Mutating a minibinder against Peptidase M15A

The target is Peptidase M15A: MKLSAHFDSSEFACKCGCGGLHNGADINPRLVQVLERMRAIIGKPLVLSCGYRCPAHNAEVGGVSNSQHIYGTAADVQCPDGVMLQTLYDAAVTAGADGIGIYSWGVHVDVRGYMARW

The starting minibinder is: MSEKERFELSIMRQKTLLAFIEKITGGDKKLVKKAKEAIKRGDKDDALKAFKKLLKELKGKVSKEDLKKLEELIYEQYNQ

Predicted complex (target, then binder):
């Protein structure tokens, strides 16, 4: 199901196939808005490596019990080819992400309601 | 603190995690290689699984205080 111009609900579905959050359709709409703004700033498609995690999948991978992925408020965004990691980070800041975590492959972004950086 | 400074601190946290693992394992090449590979995984779920296995391998091999600190560093870096 199309959630926005460039993001489909399937991109947020739990990797375990459990069907939670209505297969990603109930992902937080502010998160989708942040991702659309990031895409507009970057000018390239953004690929997500993770969206929603159901509690069982979160526990299996060793995620914390209060992970934003459990609440459907977070996504892990892979840095597009030819884009500097700092450029992706800056786009997440400008797009209004609340939490941003930096990894060698990209960024975690979320809409937790207060600023967090790691 | 500026966003540039926050970006640099986030990079330093990744380095701090690896450096701590090197310290508490005495530079064990297999364990350090596993940690480096976990940090570089393009899928955070795979990285978390790898760190969970590393924590199990270290139980009883390092002090409880070091294991707790390692858990804290992993949490800080991989907190969602």
């Amino acid at each position: 199901m199309k959630l926005s111009a460039h993001f489909d609900s399937s991109e947020f579905a739990c990797k375990c196939g459990c069907g939670g959050l209505h297969n990603g359709a109930d992902i937080n709409p502010r998160l989708v808005q942040v991702l659309e703004r990031m895409r507009a700033i970057i000018g390239k498609p953004l690929v997500l490596s993770c969206g929603y995690r159901c509690p069982a999948h979160n526990a299996e991978v060793g995620g914390v019990s209060n992970s934003q992925h459990i609440y459907g408020t977070a996504a892990d965004v892979q840095c597009p080819d030819g884009v500097m990691l700092q450029t992706l980070y800056d786009a997440a800041v400008t797009a209004g992400a609340d939490g941003i975590g930096i990894y060698s492959w990209g960024v975690h972004v979320d809409v937790r309601g207060y600023m967090a950086r790691w | 603190m500026s966003e540039k400074e926050r970006f640099e601190l986030s990079i330093m946290r990744q380095k701090t995690l690896l450096a701590f693992i090197e310290k508490i394992t005495g530079g064990d090449k297999k364990l350090v290689k596993k940690a480096k590979e976990a940090i570089k995984r393009g899928d955070k779920d795979d990285a978390l699984k790898a760190f969970k296995k590393l924590l199990k391998e270290l139980k009883g091999k390092v002090s409880k205080e070091d294991l707790k600190k390692l858990e804290e560093l992993i949490y800080e870096q991989y907190n969602q």

The structures, and whether a mutation strengthens, weakens or maintains binding, are computed rather than measured.

Round 1 makes G42→N + Q77→N + Y78→F in the binder, and the predicted effect is neutral. N42 settles against target W105, while the shorter N77 gives up hydrogen bonds to target I102 and W118. F78 lies against target Y103 as the tyrosine does, suggesting that this contact needs no hydroxyl. The starting design remains the parent sequence.

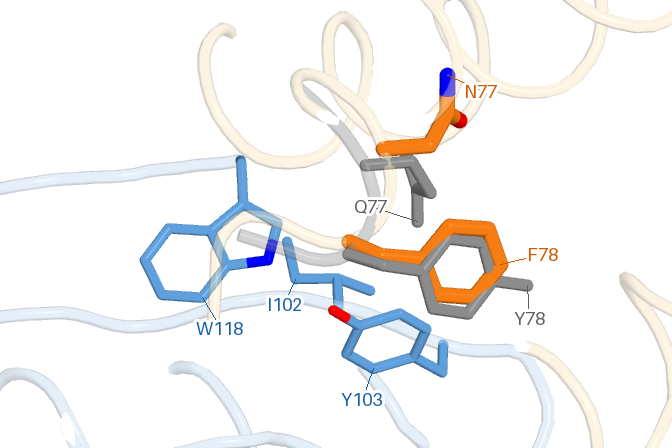
Q77→N + Y78→F beside target I102, Y103 and W118, with old side chains gray, new ones orange and target residues blue. These views use one predicted model apiece and draw its polar contacts as dashes; only those that persist from model to model count as bonds in the text.

Round 2 tries K44→S, with a positive predicted effect. In helix 3, the lysine forms a salt bridge with target D76 but also brings its positive charge close to target R53. Serine hydrogen-bonds to both, so it probably relieves repulsion while still satisfying a polar site. This design becomes the parent sequence.

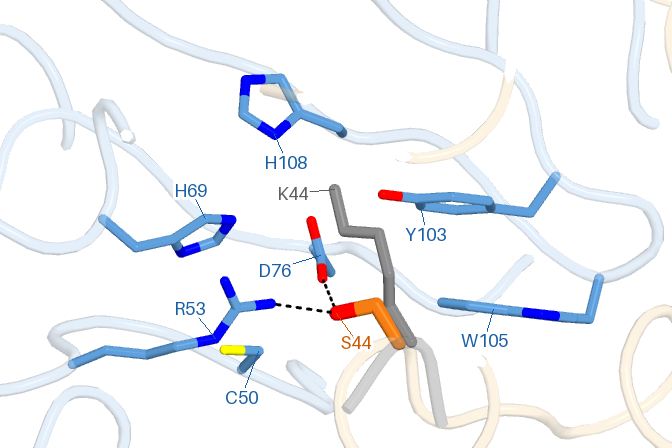
K44→S among target R53, D76, Y103 and H108.

For round 3, G42→N + K49→E + Y78→F, the predicted effect is negative. N42 meets target W105 but loses glycine's backbone hydrogen bond to target Q78. E49 and F78 keep their packing partners, while the binder's terminal Q80 loses contact with target Y103 and H108. These losses may matter, but no single mutation can be blamed, and all are dropped.

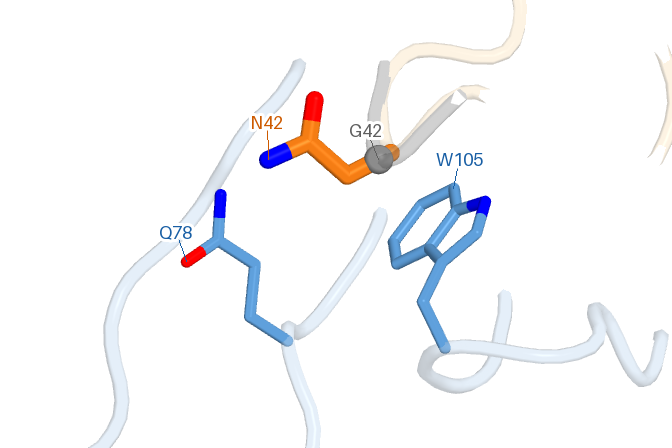
G42→N beside target Q78 and W105.

Round 4 introduces K49→L + N79→V. The predicted effect is negative, so the parent sequence stands. Leucine rests on target V61 just as lysine does. V79 lies against target G63 and V64 but lacks the backbone hydrogen bond to target W118, and binder Q80 again parts from target Y103 and H108. A disturbed binder tail is a plausible cause.

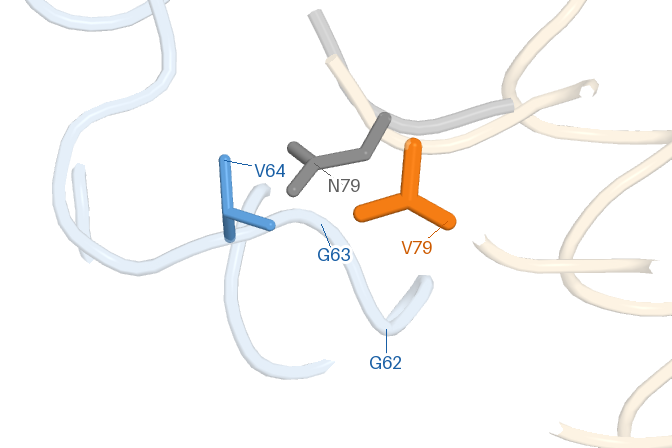
N79→V near target G62, G63 and V64.

In round 5, Q77→M has a neutral predicted effect. Methionine cannot replace the hydrogen bond from this helix 4 glutamine to the backbone of target I102, and only grazes the target. That bond therefore seems to contribute little. The mutation is not kept.

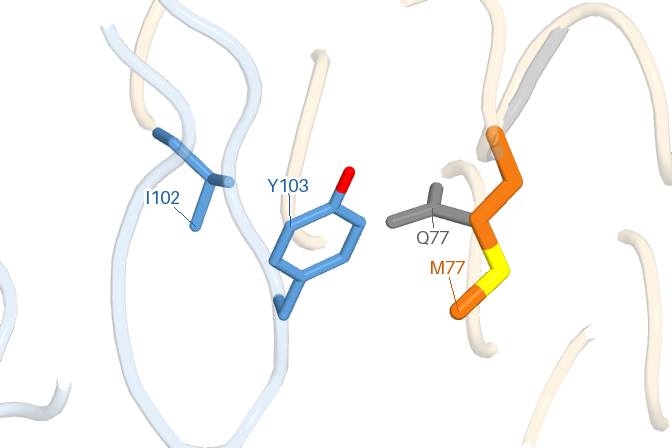
Q77→M beside target I102 and Y103.

Round 6 combines R41→S + G42→M + E76→A, and the predicted effect is neutral. Loop position 41 bonds to target W105 through its backbone, which serine also supplies. M42 exchanges a backbone hydrogen bond to target Q78 for packing against target Q78 and W105, perhaps an even trade. Binder position 76 hardly reaches the target in either form. The parent sequence is unchanged.

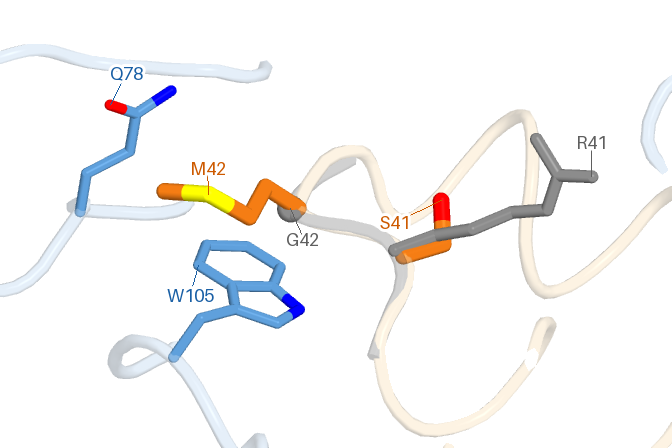
R41→S + G42→M near target Q78 and W105.

Round 7 tests I39→L + K49→Y, for a neutral predicted effect. Position 39, in helix 2, keeps its backbone hydrogen bond to target S104. Y49 still leans on target V61 and adds a bond between their backbones, while contacts with target Y103 and S104 lapse elsewhere. Neither mutation is carried forward.

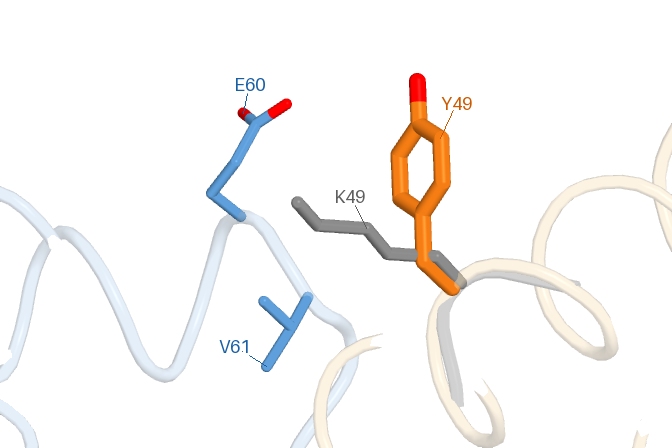
K49→Y beside target E60 and V61.

Round 8 makes R6→Y + I39→M, and the predicted effect is positive. In helix 1, tyrosine lies against target M115 and R117 as arginine does, and M39 retains the backbone bond to target S104. Binder E3 and Q14 gain hydrogen bonds to target Y89 and I102, respectively. Removing a positive charge beside target R117 may help, although neither mutation is tested alone. Both enter the parent sequence.

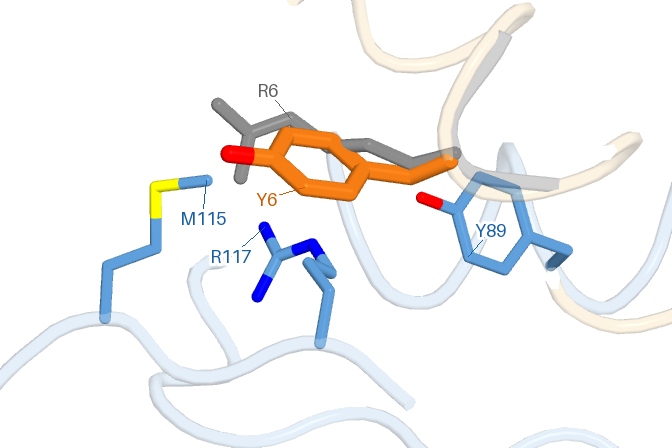
R6→Y among target Y89, M115 and R117.

With G42→H + S44→K + E76→L in round 9, the predicted effect is negative. H42 reaches target W105 but forfeits backbone hydrogen bonds to target S49 and Q78. K44 recovers its salt bridge to target D76, along with the nearness to target R53 that looks unfavorable in round 2. L76 stays peripheral. The set is discarded.

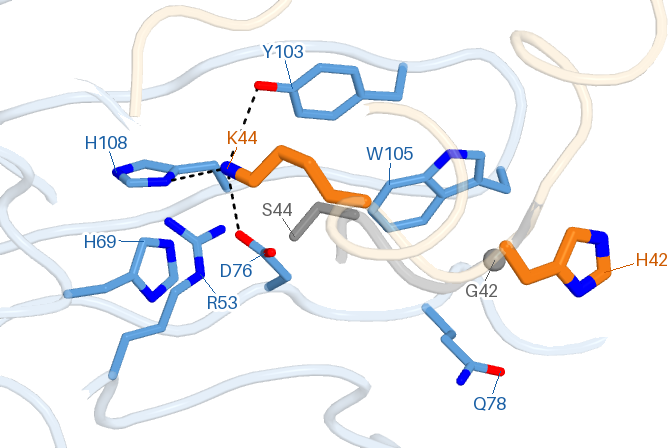
G42→H + S44→K among target R53, D76, Q78 and W105.

Round 10 tries F7→S + Q14→D + E76→A. The predicted effect is negative, and the parent sequence stays. In helix 1, F7 covers a largely hydrophobic patch of target L85, Q86, Y89 and I102. Serine bonds to target Q86 and touches target Y89 but leaves the rest uncovered. D14 also loses the bond to the backbone of target I102, so either loss could contribute.

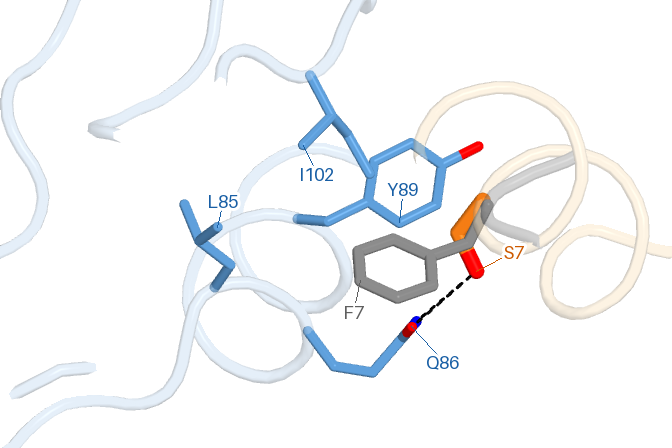
F7→S among target L85, Q86, Y89 and I102.

Round 11 introduces L48→R + A50→F + E76→A, with a strongly positive predicted effect. Where leucine in helix 3 touches target V61, arginine extends to target G62 and hydrogen-bonds to target Y103, despite approaching the like charge of target R53. F50 has no lasting target contact and A76 scarcely any. R48 is thus the likeliest contributor, though F50 might act through the binder's fold. All three join the parent sequence.

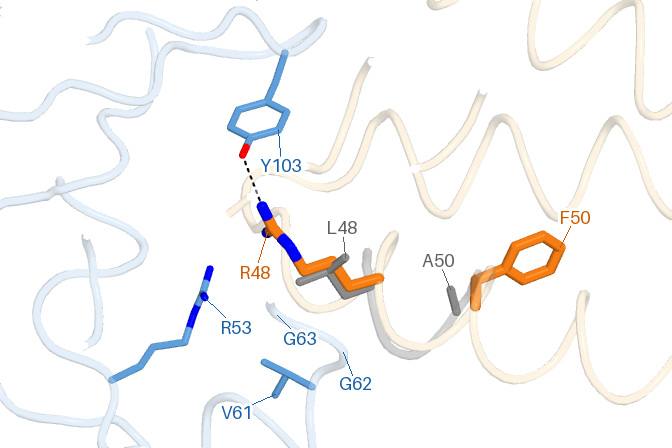
L48→R + A50→F with target R53, V61, G62 and Y103.

In round 12, the predicted effect of D43→E is strongly negative. Glutamate keeps the salt bridge to target K15 but leaves target S49, and the backbones of binder M39 and R41 lose their bonds to target W105. Since the charge is the same, one extra methylene group apparently spoils the fit of the loop. Aspartate is retained.

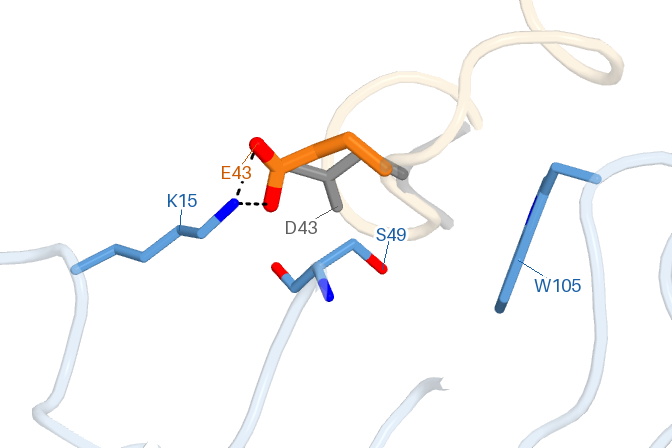
D43→E near target K15, S49 and W105.

Round 13 tests M39→F + R48→G, and the predicted effect is strongly negative. F39 preserves the backbone bonds to target S104 and W105, whereas glycine has no side chain to reach target G62 or Y103. This supports the importance of R48 without isolating it. Both mutations are dropped.

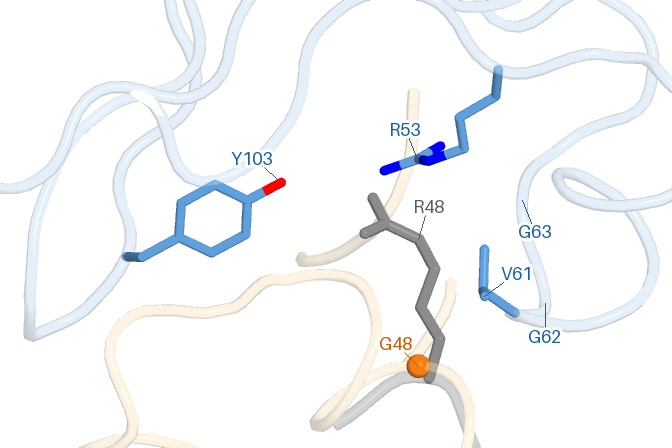
R48→G among target R53, V61, G62 and Y103.

Round 14, D45→E + K49→E, has a strongly negative predicted effect. In helix 3, D45 forms salt bridges with target K15 and R53; the longer E45 keeps only the first, though it gains a bond to target H57. E49 leaves target V61 and sits near the like charge of target E60. Poorer charge pairing is a likely explanation, and the parent sequence stands.

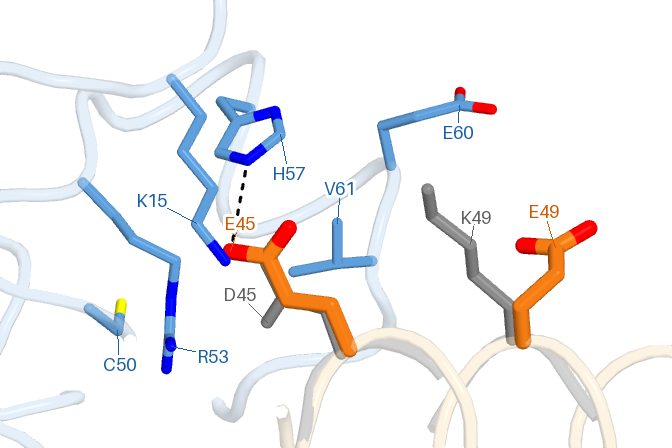
D45→E + K49→E among target K15, R53, H57, E60 and V61.

Round 15 combines R13→K + K49→Y + Q80→Y. The predicted effect is strongly negative, and none is kept. K13 largely withdraws from target W118, while Y49 stays on target V61. In the parent sequence, Q80 hydrogen-bonds to target R53, V64, S67 and Q68, mostly through its own backbone. Tyrosine keeps only a contact with target W118, suggesting that its bulk unseats the tail.

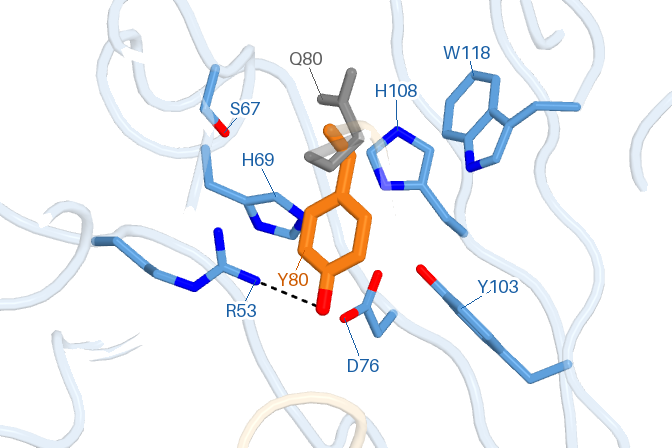
Q80→Y among target R53, S67, H108 and W118.

For round 16, D43→N + Y78→T, the predicted effect is strongly negative. Uncharged N43 cannot form the salt bridge to target K15, and nearby backbone bonds to target W105 disappear, as in round 12. Threonine lacks the ring that Y78 lays against target Y103. Both losses may count, and the parent sequence is unchanged.

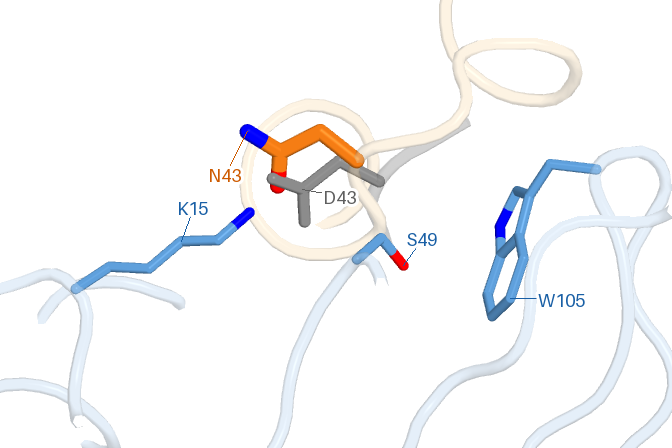
D43→N near target K15, S49 and W105.

Round 17 makes R48→K + Y75→W + Q80→S, with a negative predicted effect. Lysine keeps arginine's charge but not its hydrogen bond to target Y103. W75 only brushes target V64, on which tyrosine rests. S80 holds the backbone bonds to target R53 and S67 and bonds to target Y103, but releases target V64 and Q68. The costs cannot be separated, and the set is dropped.

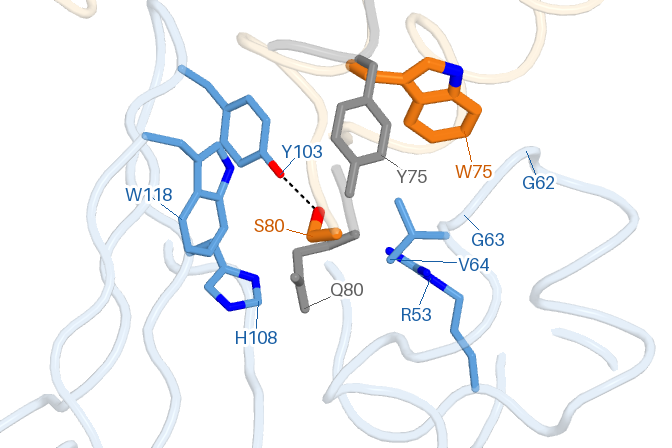
Y75→W + Q80→S among target R53, V64, Y103 and H108.

The best design comes from round 11, carries R6→Y + I39→M + K44→S + L48→R + A50→F + E76→A, and is predicted to bind far better than the start: MSEKEYFELSIMRQKTLLAFIEKITGGDKKLVKKAKEAMKRGDSDDARKFFKKLLKELKGKVSKEDLKKLEELIYAQYNQ

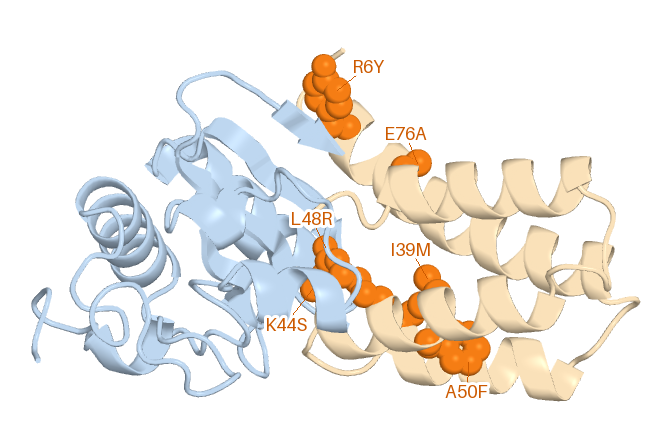
The final complex, with the target pale blue, the binder pale orange and side chains that differ from the start as orange spheres.

Against this target, the predictions favor aromatic packing from helix 1, with F7 on the patch around target Y89 and I102, and Y6 against target M115 and R117. In the central loop and helix 3, they favor closely fitted polar side chains: a short acid at 43 for target K15, a small neutral hydrogen-bonding residue at 44 for target D76, aspartate at 45 for target K15 and R53, and arginine at 48 to reach target Y103. Near the C terminus, they favor an aromatic ring at 78 and glutamine at 80. Of these preferences, only serine over lysine at 44 and aspartate over glutamate at 43 rest on single mutations; the others are inferred from combinations.

The predictions disfavor lengthening either aspartate, placing lysine at 44 or an acid at 49, shrinking positions 7 or 48, and putting a bulky ring at 80. They also suggest that conserving charge is not enough here, since a side chain needs the length and shape that let the neighboring backbone keep its hydrogen bonds to the target.